The target was acyl carrier protein from the Terrabacteria group.

Target sequence: MVFEKVKEIIAEELGIELDEIKMESDLTDDLGADSLDAIELIMEVESQFDVEIADSEATKIKAVSDIVEYLIAQGK

Starting nanobody, numbered sequentially along the chain: QLQLVESGGGLVQAGGSMRLSCAASRNVDLPQRGWHRQAPGKQRELVAKIVADRESYADSVKGRFTISRDNTKNTVYLQMNSLKVEDTAVYYCAAVVYEEDRYYWGQGTQVTVSS

Folding the sequences together gives this model.
């Protein structure tokens, strides 16, 4: 469920198809996100999941799995 | 219910090597496995994880630690080389079950690196 929601957010924010997004996908190298895309994506994740992701945590996010793991660990 | 069991911890001299193992009680579909550690007075931190065939590592362990898995045994390993005193911590294995939105932890195994 969290993974499916995160895929939907990424697809919408980056303008890509859901089937291009895999758990192991790197946001930059695989999905083409630049630094602004990453910031906006993290902000949208924060909004939709009602969480705050500290800057120190956000810099560790590189792959789709990093987002999903963080959210599951937060009980989302 | 999933159970994760760590083994392989103990006392090791700085510069030495140690391999940790984490066996899962079931499930052939655990694409995401990881290792975390918690030193006294610090927050638990990610050390290494493997998602499908992609490995990733904390900066503090890159080039020294290697995560691997043997799906035939439902087991992941953490090979730790060139150990430093600051690697002293309780090491926890983890798995994410996406269908349950659930994070599973092992009981932890103590790694102590003496100088």
């Amino acid at each position: 469920m969290v993974f499916e929601k995160v895929k939907e957010i990424i697809a919408e924010e980056l303008g890509i198809e859901l089937d291009e997004i895999k758990m192991e996908s790197d946001l930059t190298d695989d999905l083409g996100a630049d630094s602004l895309d990453a910031i906006e994506l993290i902000m949208e994740v924060e909004s939709q999941f009602d969480v705050e992701i500290a800057d120190s945590e956000a810099t560790k996010i590189k792959a789709v799995s990093d987002i999903v793991e963080y959210l599951i660990a937060q009980g989302k | 219910q999933l159970q994760l069991v760590e083994s392989g911890g103990g006392l090791v001299q700085a510069g030495g090597s140690m391999r940790l193992s984490c066996a899962a009680s079931r499930n052939v579909d655990l694409p995401q496995r990881g290792w975390h550690r918690q030193a006294p007075g610090k927050q638990r931190e990610l050390v290494a994880k493997i998602v499908a065939d992609r490995e990733s590592y904390a900066d503090s362990v890159k080039g020294r630690f290697t995560i691997s898995r043997d799906n035939t045994k439902n087991t992941v390993y953490l090979q730790m080389n060139s150990l430093k005193v600051e690697d002293t911590a309780v090491y926890y294995c983890a798995a994410v079950v996406y269908e349950e939105d659930r994070y599973y932890w092992g009981q932890g195994t103590q790694v102590t690196v003496s100088s």

Every structure and binding outcome described here was predicted by computation, not measured.

The first design changed the nanobody's Tyr98 to Gly, removing a CDR3 ring that rested against target Met23 and Val68. This was predicted to impair binding severely, and no reliable bound arrangement emerged. Glycine probably left that hydrophobic patch uncovered, and it may also have loosened the loop.

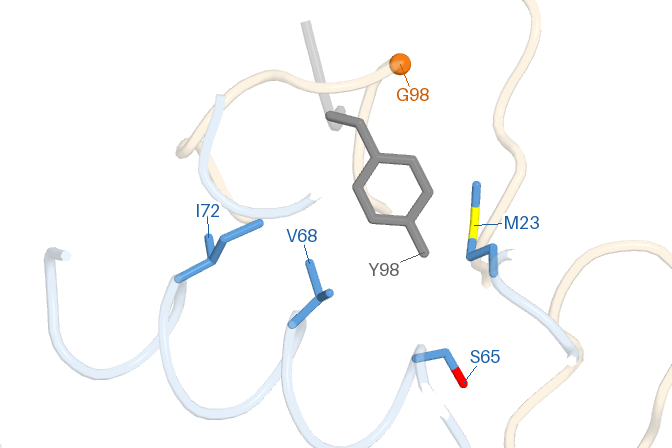
Tyr98 to Gly, overlaid on the earlier pose, with the old side chain gray, the new residue orange and target Met23, Ser65, Val68 and Ile72 blue. Each close-up shows one of several predicted models, with close polar atoms joined by dashes; the text follows the consensus of the predictions, so the two can differ.

Again from the start, Asp101 to Glu lengthened a CDR3 residue that touched target Met1 and Val2 and hydrogen-bonded to the Val2 backbone. The predicted loss was large, and the nanobody's placement became uncertain. Since the charge was unchanged, the side chain's reach likely mattered.

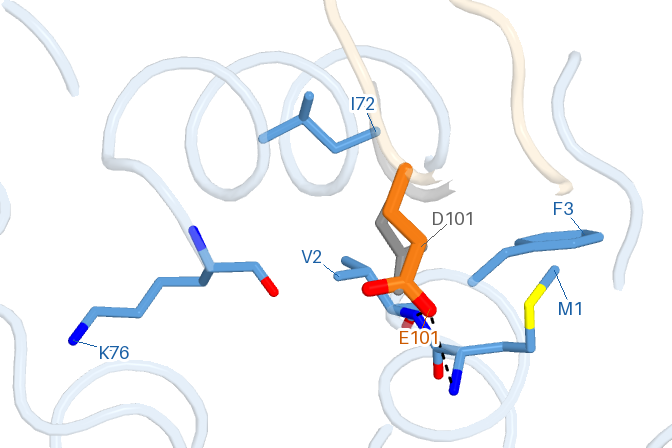
Asp101 to Glu beside target Met1, Val2, Phe3, Ile72 and Lys76.

Ala52 to Gly and Tyr98 to Phe came together. The alanine, in CDR2, lay against target Glu24, and the tyrosine against Met23 and Val68. The pair was expected to hurt binding. Each mutation trimmed a small group, but without a dependable model of the complex, this design could not show which mattered.

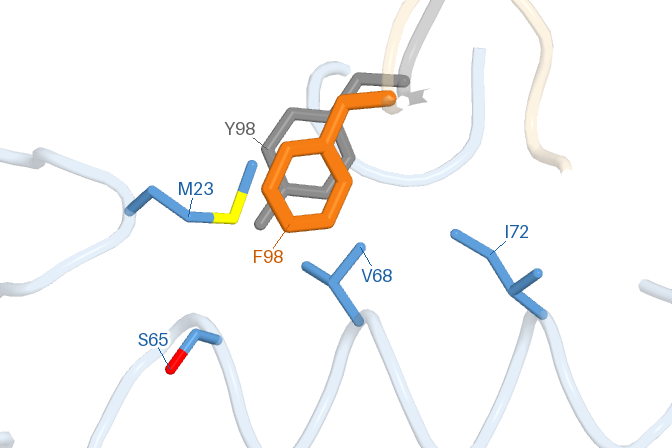
Tyr98 to Phe among target Met23, Ser65, Val68 and Ile72.

Another design combined Val51 to Ile with Tyr103 to Val. In CDR2, Val51 touched target Met23, Glu24 and Ser65, while in CDR3, Tyr103 hydrogen-bonded to target Glu69 and leaned on it and Ile72. The result was a predicted loss, with the new contacts unresolved. Crowding at position 51 or lost contact at 103 could have been responsible.

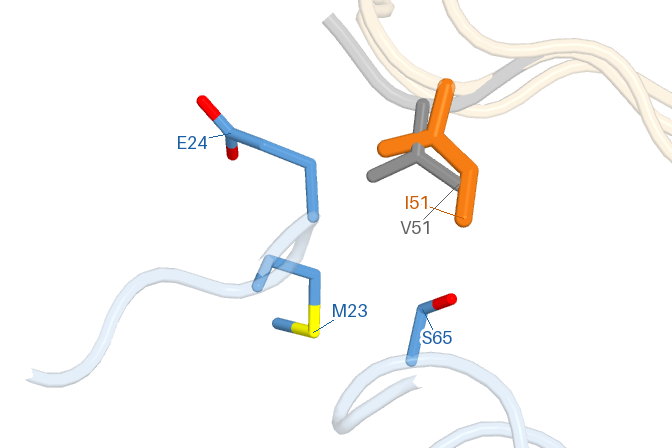
Val51 to Ile beside target Met23, Glu24 and Ser65.

Arg102 to Phe replaced a CDR3 residue that only grazed target Ile72. Predicted binding was essentially unchanged, so the start remained the best design so far. Phenylalanine made the same glancing contact, suggesting that neither a charge nor a ring contributed much here.

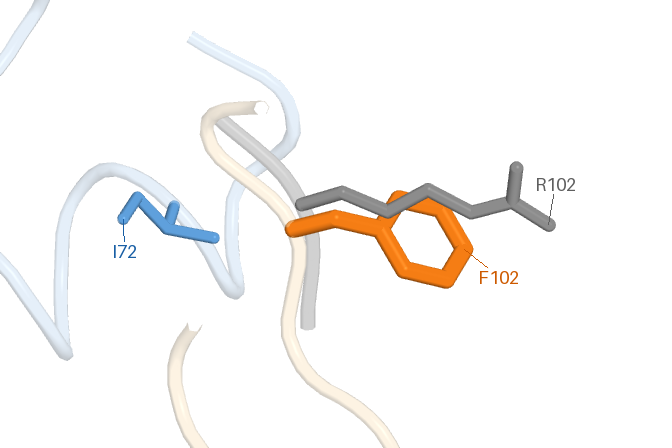
Arg102 to Phe near target Ile72.

Tyr98 to Met and Asp101 to Ile altered both the ring on target Met23 and Val68 and the acid on target Met1 and Val2. Together they were expected to hurt badly, and the complex could not be modelled with confidence. Methionine lacks a flat ring and isoleucine's side chain cannot hydrogen-bond, so either may have contributed.

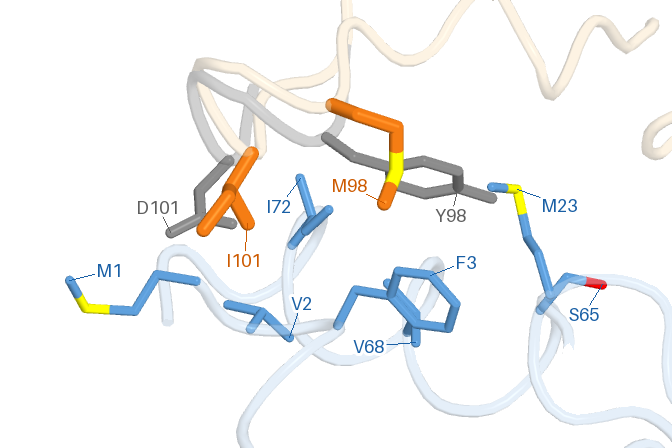
Tyr98 to Met and Asp101 to Ile, overlaid on the earlier pose, near target Met1, Val2, Met23 and Val68.

The same two contact points were next changed by Tyr98 to Leu and Asp101 to Thr. A large predicted loss followed, again without a trustworthy placement. Leucine is hydrophobic and threonine polar, but keeping those broad properties was apparently not enough at one or both sites.

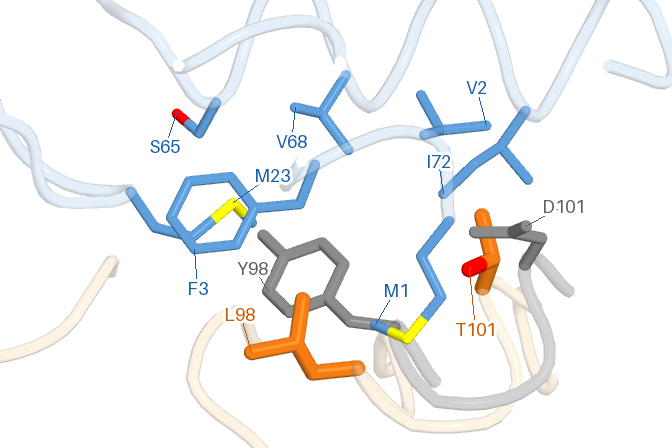
Tyr98 to Leu and Asp101 to Thr near target Met1, Val2, Met23 and Val68.

Tyr98 to Phe was then made alone, keeping the ring that met target Met23 and Val68. It was predicted to impair binding, though less than glycine had. Losing the hydroxyl was thus costly even without the Ala52 mutation. No firm pose emerged, and the tyrosine's packing contacts did not explain why that group mattered.

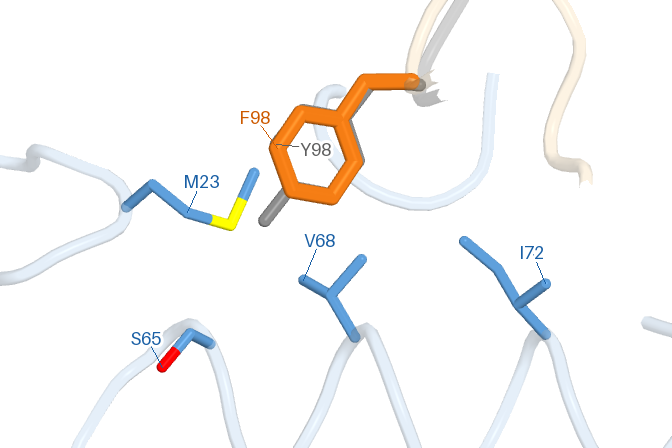
Tyr98 to Phe with target Met23, Ser65, Val68 and Ile72.

Asp101 to Glu was paired with Arg102 to Gln, changing the nanobody's link to the target's Val2 backbone and its light touch on Ile72. The predicted loss was severe and left the binding arrangement unclear. Glu101 had done similar damage alone, making it the likelier cause.

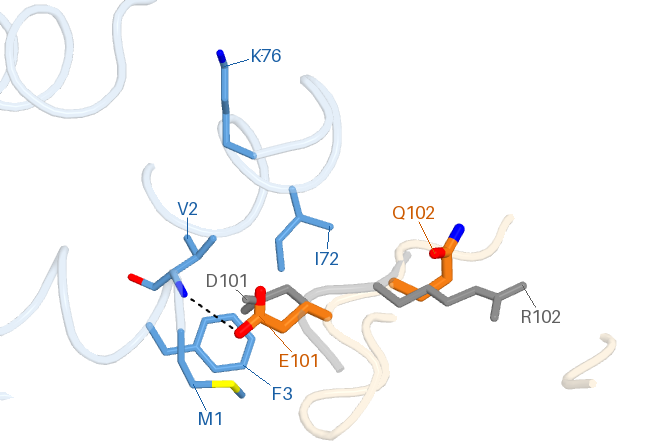
Asp101 to Glu and Arg102 to Gln near target Met1, Val2, Phe3, Ile72 and Lys76.

Still on the starting sequence, Tyr103 to Arg replaced the ring that contacted target Glu69 and Ile72. This was predicted to improve binding and became the best design so far. Arginine lay against Glu69 and formed a salt bridge with it, and nanobody Val96 also gained contact with that glutamate. The charge pairing may have helped, though a more flexible side chain could simply have eased the local fit.

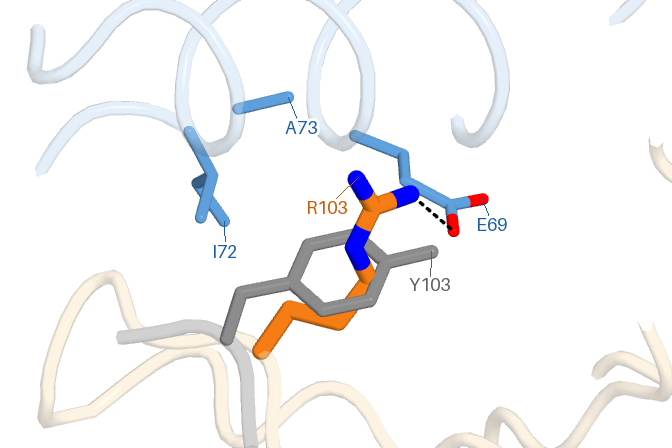
Tyr103 to Arg beside target Glu69, Ile72 and Ala73.

With Arg103 carried forward, Asp101 to Leu exchanged the acid at target Met1 and Val2 for a nonpolar group of similar shape. It was expected to hurt greatly, and no convincing complex was obtained. The likely cost was the hydrogen bond to the target backbone, which leucine's side chain cannot make.

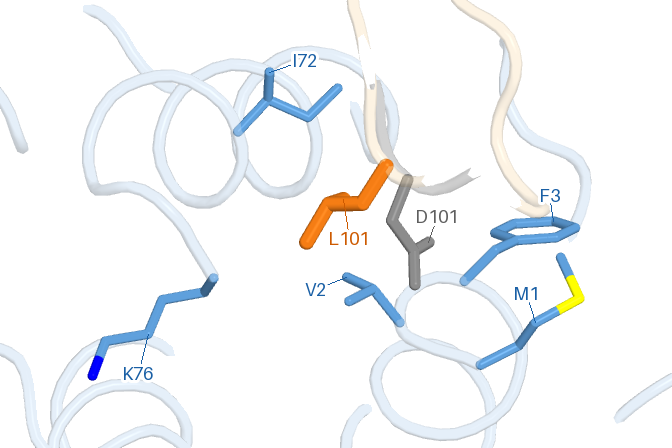
Asp101 to Leu near target Met1, Val2, Phe3, Ile72 and Lys76.

Lys49 to Tyr changed a CDR2 residue that formed salt bridges with target Asp66 and Glu69 and a hydrogen bond with Ser65. The design showed a large predicted loss and could not be positioned reliably. A bulky neutral ring was presumably a poor substitute for a positive charge between two acids.

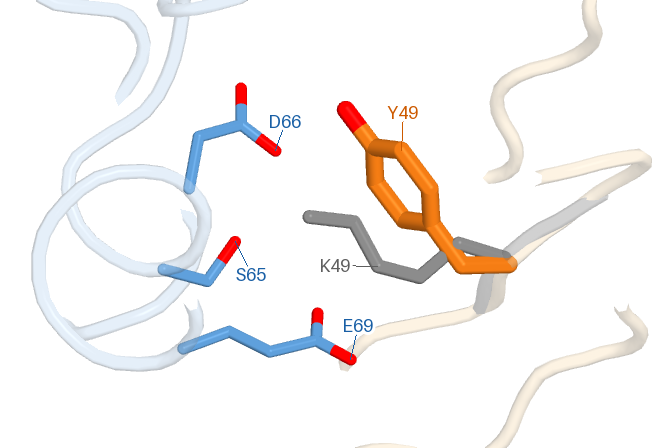
Lys49 to Tyr, overlaid on the earlier pose, with target Ser65, Asp66 and Glu69.

Tyr98 to Trp and Asp101 to Glu enlarged both the ring at target Met23 and Val68 and the acid at target Met1 and Val2. The combination was predicted to impair binding. Trp98 touched target Met23, Glu24 and Ser65 but not Val68, while Glu101 kept the old contacts and added a hydrogen bond to the target's Phe3 backbone. Nanobody Gln32 took over from Lys49 in bonding to Ser65, and nanobody Pro31 and Val51 both lost Met23. The larger ring may have displaced its neighbours, but its effect was not isolated.

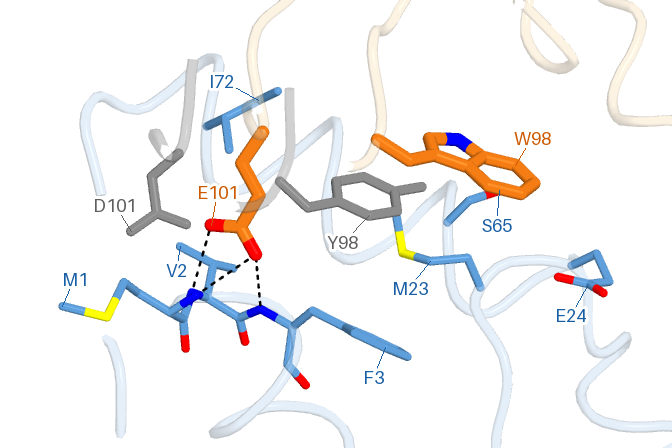
Tyr98 to Trp and Asp101 to Glu with target Met1, Val2, Phe3, Met23, Glu24 and Ser65.

Asp101 to Phe put a ring where the acid had bonded to the target's Val2 backbone. Another steep predicted loss resulted, with no settled pose. Despite the hydrophobic target side chains nearby, this site seemed to need a short hydrogen-bond acceptor.

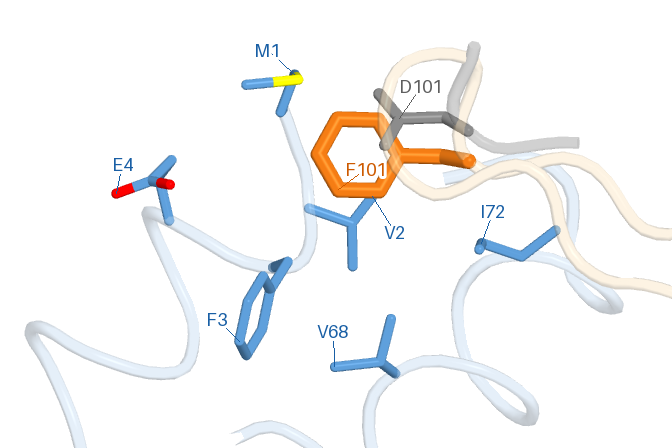
Asp101 to Phe, overlaid on the earlier pose, with target Met1, Val2, Phe3, Glu4, Val68 and Ile72.

Arg103 to Leu removed the charge that paired with target Glu69. It brought a predicted gain and became the best design so far. Leucine rested on target Ala73 instead, and nanobody Lys49 also lost its salt bridge to Glu69. A positive charge at 103 was evidently dispensable, and nonpolar contact with the helix may have suited it better.

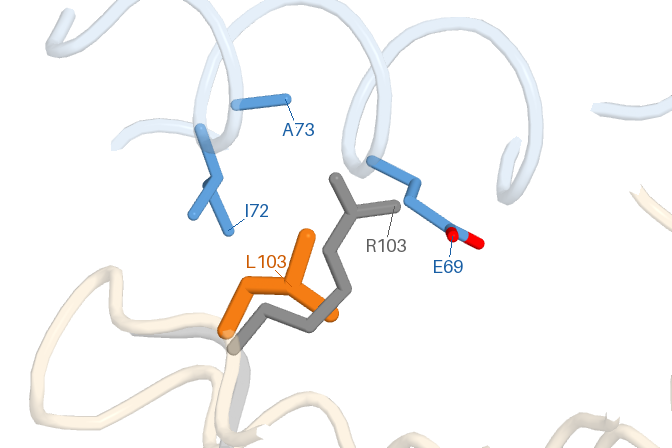
Arg103 to Leu beside target Glu69, Ile72 and Ala73.

From there, Gln32 to Asp was combined with Leu103 to Tyr. The glutamine, in CDR1, had hydrogen-bonded to target Glu69, and the leucine had touched Ala73. The pair was expected to help and was carried forward as the best design so far. The restored Tyr103 spanned target Glu69, Ile72 and Ala73. Nanobody Lys49 packed against Glu69 and regained that salt bridge but lost its bond to Ser65. Nanobody Arg54 gained packing with target Asp26 while losing a salt bridge to Asp30, and nanobody Val96 left Glu69. Asp32 itself sat against Glu69, where like charges should repel, so its own contacts did not explain the gain. The rearrangement around it may have outweighed that cost.

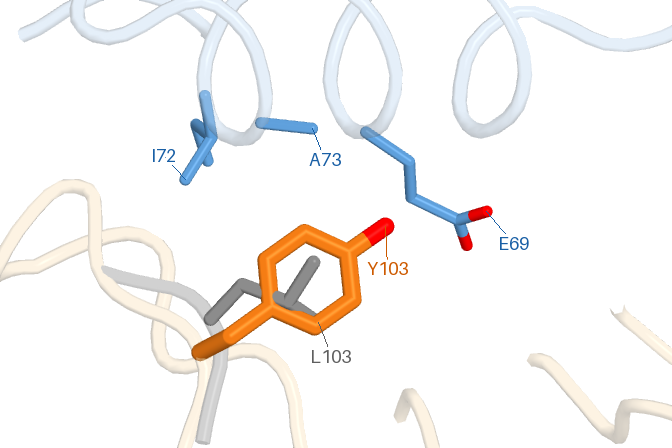
Leu103 to Tyr beside target Glu69, Ile72 and Ala73.

Tyr98 to His altered a ring that now touched target Phe3 as well as Met23 and Val68. It was predicted to impair binding sharply, leaving the interface undefined. Histidine was probably too small and polar for this hydrophobic patch.

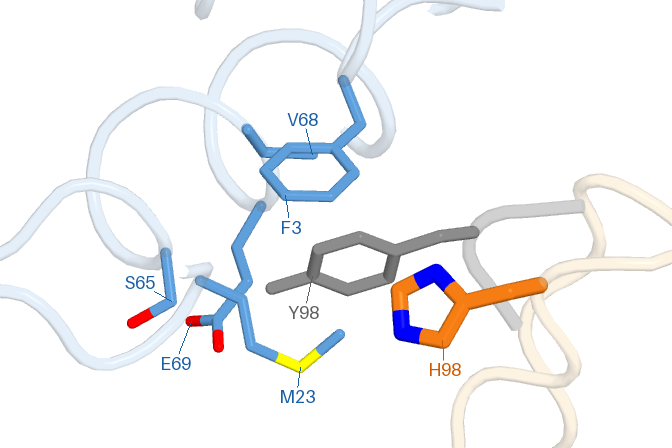
Tyr98 to His, overlaid on the earlier pose, with target Phe3, Met23, Ser65, Val68 and Glu69.

Val51 to Ile was tried with Glu100 to Asp. The valine contacted target Met23, Glu24 and Ser65, whereas Glu100, in CDR3, had no lasting target contact. The predicted loss was large. Ile51 no longer touched Ser65, Asp100 found no steady partner, and nanobody Arg54 lost target Ala63 and Asp26, including a salt bridge to the latter. The extra methyl group may have shifted CDR2, although neither mutation was tested alone.

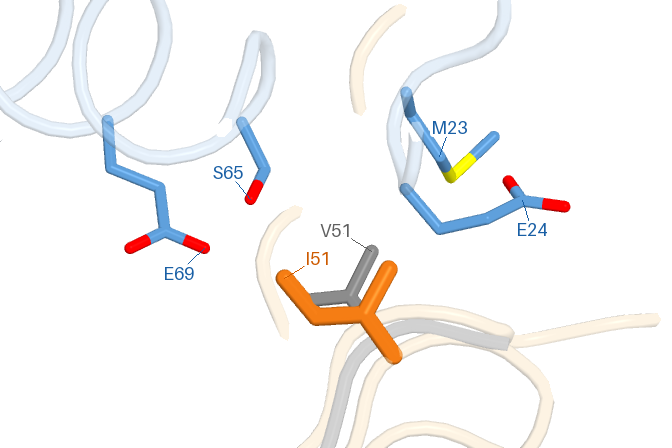
Val51 to Ile with target Met23, Glu24, Ser65 and Glu69.

Tyr98 to Ser kept a hydroxyl but removed the ring lying on target Phe3, Met23 and Val68. This was expected to hurt severely, and it yielded no credible bound structure. Serine was likely too short to cover the patch or to put its hydroxyl where tyrosine's had been.

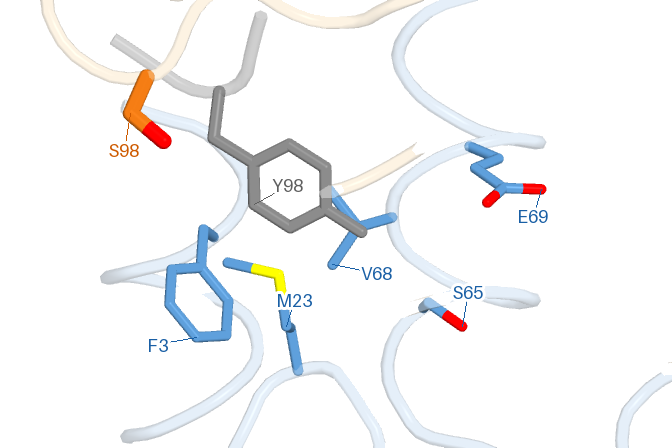
Tyr98 to Ser, overlaid on the earlier pose, with target Phe3, Met23, Ser65, Val68 and Glu69.

The best design overall carried Asp32 and Tyr103: QLQLVESGGGLVQAGGSMRLSCAASRNVDLPDRGWHRQAPGKQRELVAKIVADRESYADSVKGRFTISRDNTKNTVYLQMNSLKVEDTAVYYCAAVVYEEDRYYWGQGTQVTVSS

Because position 103 had returned to tyrosine, this design differed from the start only by Gln32 to Asp. That comparison isolated the mutation and showed a large predicted gain, with a confidently modelled interface.

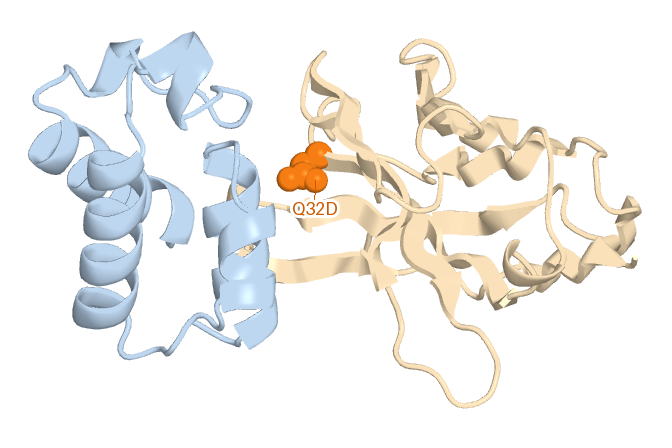
The whole final complex, with the target pale blue, the nanobody pale orange and the Gln32 to Asp side chain as orange spheres.

Taken together, the predictions favored a nanobody with Tyr98 on the target's Phe3, Met23 and Val68, a short Asp101 at its Val2 backbone, and a positive Lys49 between its Asp66 and Glu69. Nanobody Pro31, Val51, Ala52 and Arg54 completed the interface around the target loop holding Met23, Glu24 and Asp26. Aspartate was preferred to glutamine at nanobody position 32, despite the nearby acid. Position 102 tolerated phenylalanine, and position 103 accepted varied chemistry: leucine and arginine both surpassed tyrosine alongside Gln32, though neither was tried with Asp32. The predictions argued against removing the charge of Lys49, against replacing Tyr98 or Asp101 even with close relatives, and, more tentatively, against enlarging Val51.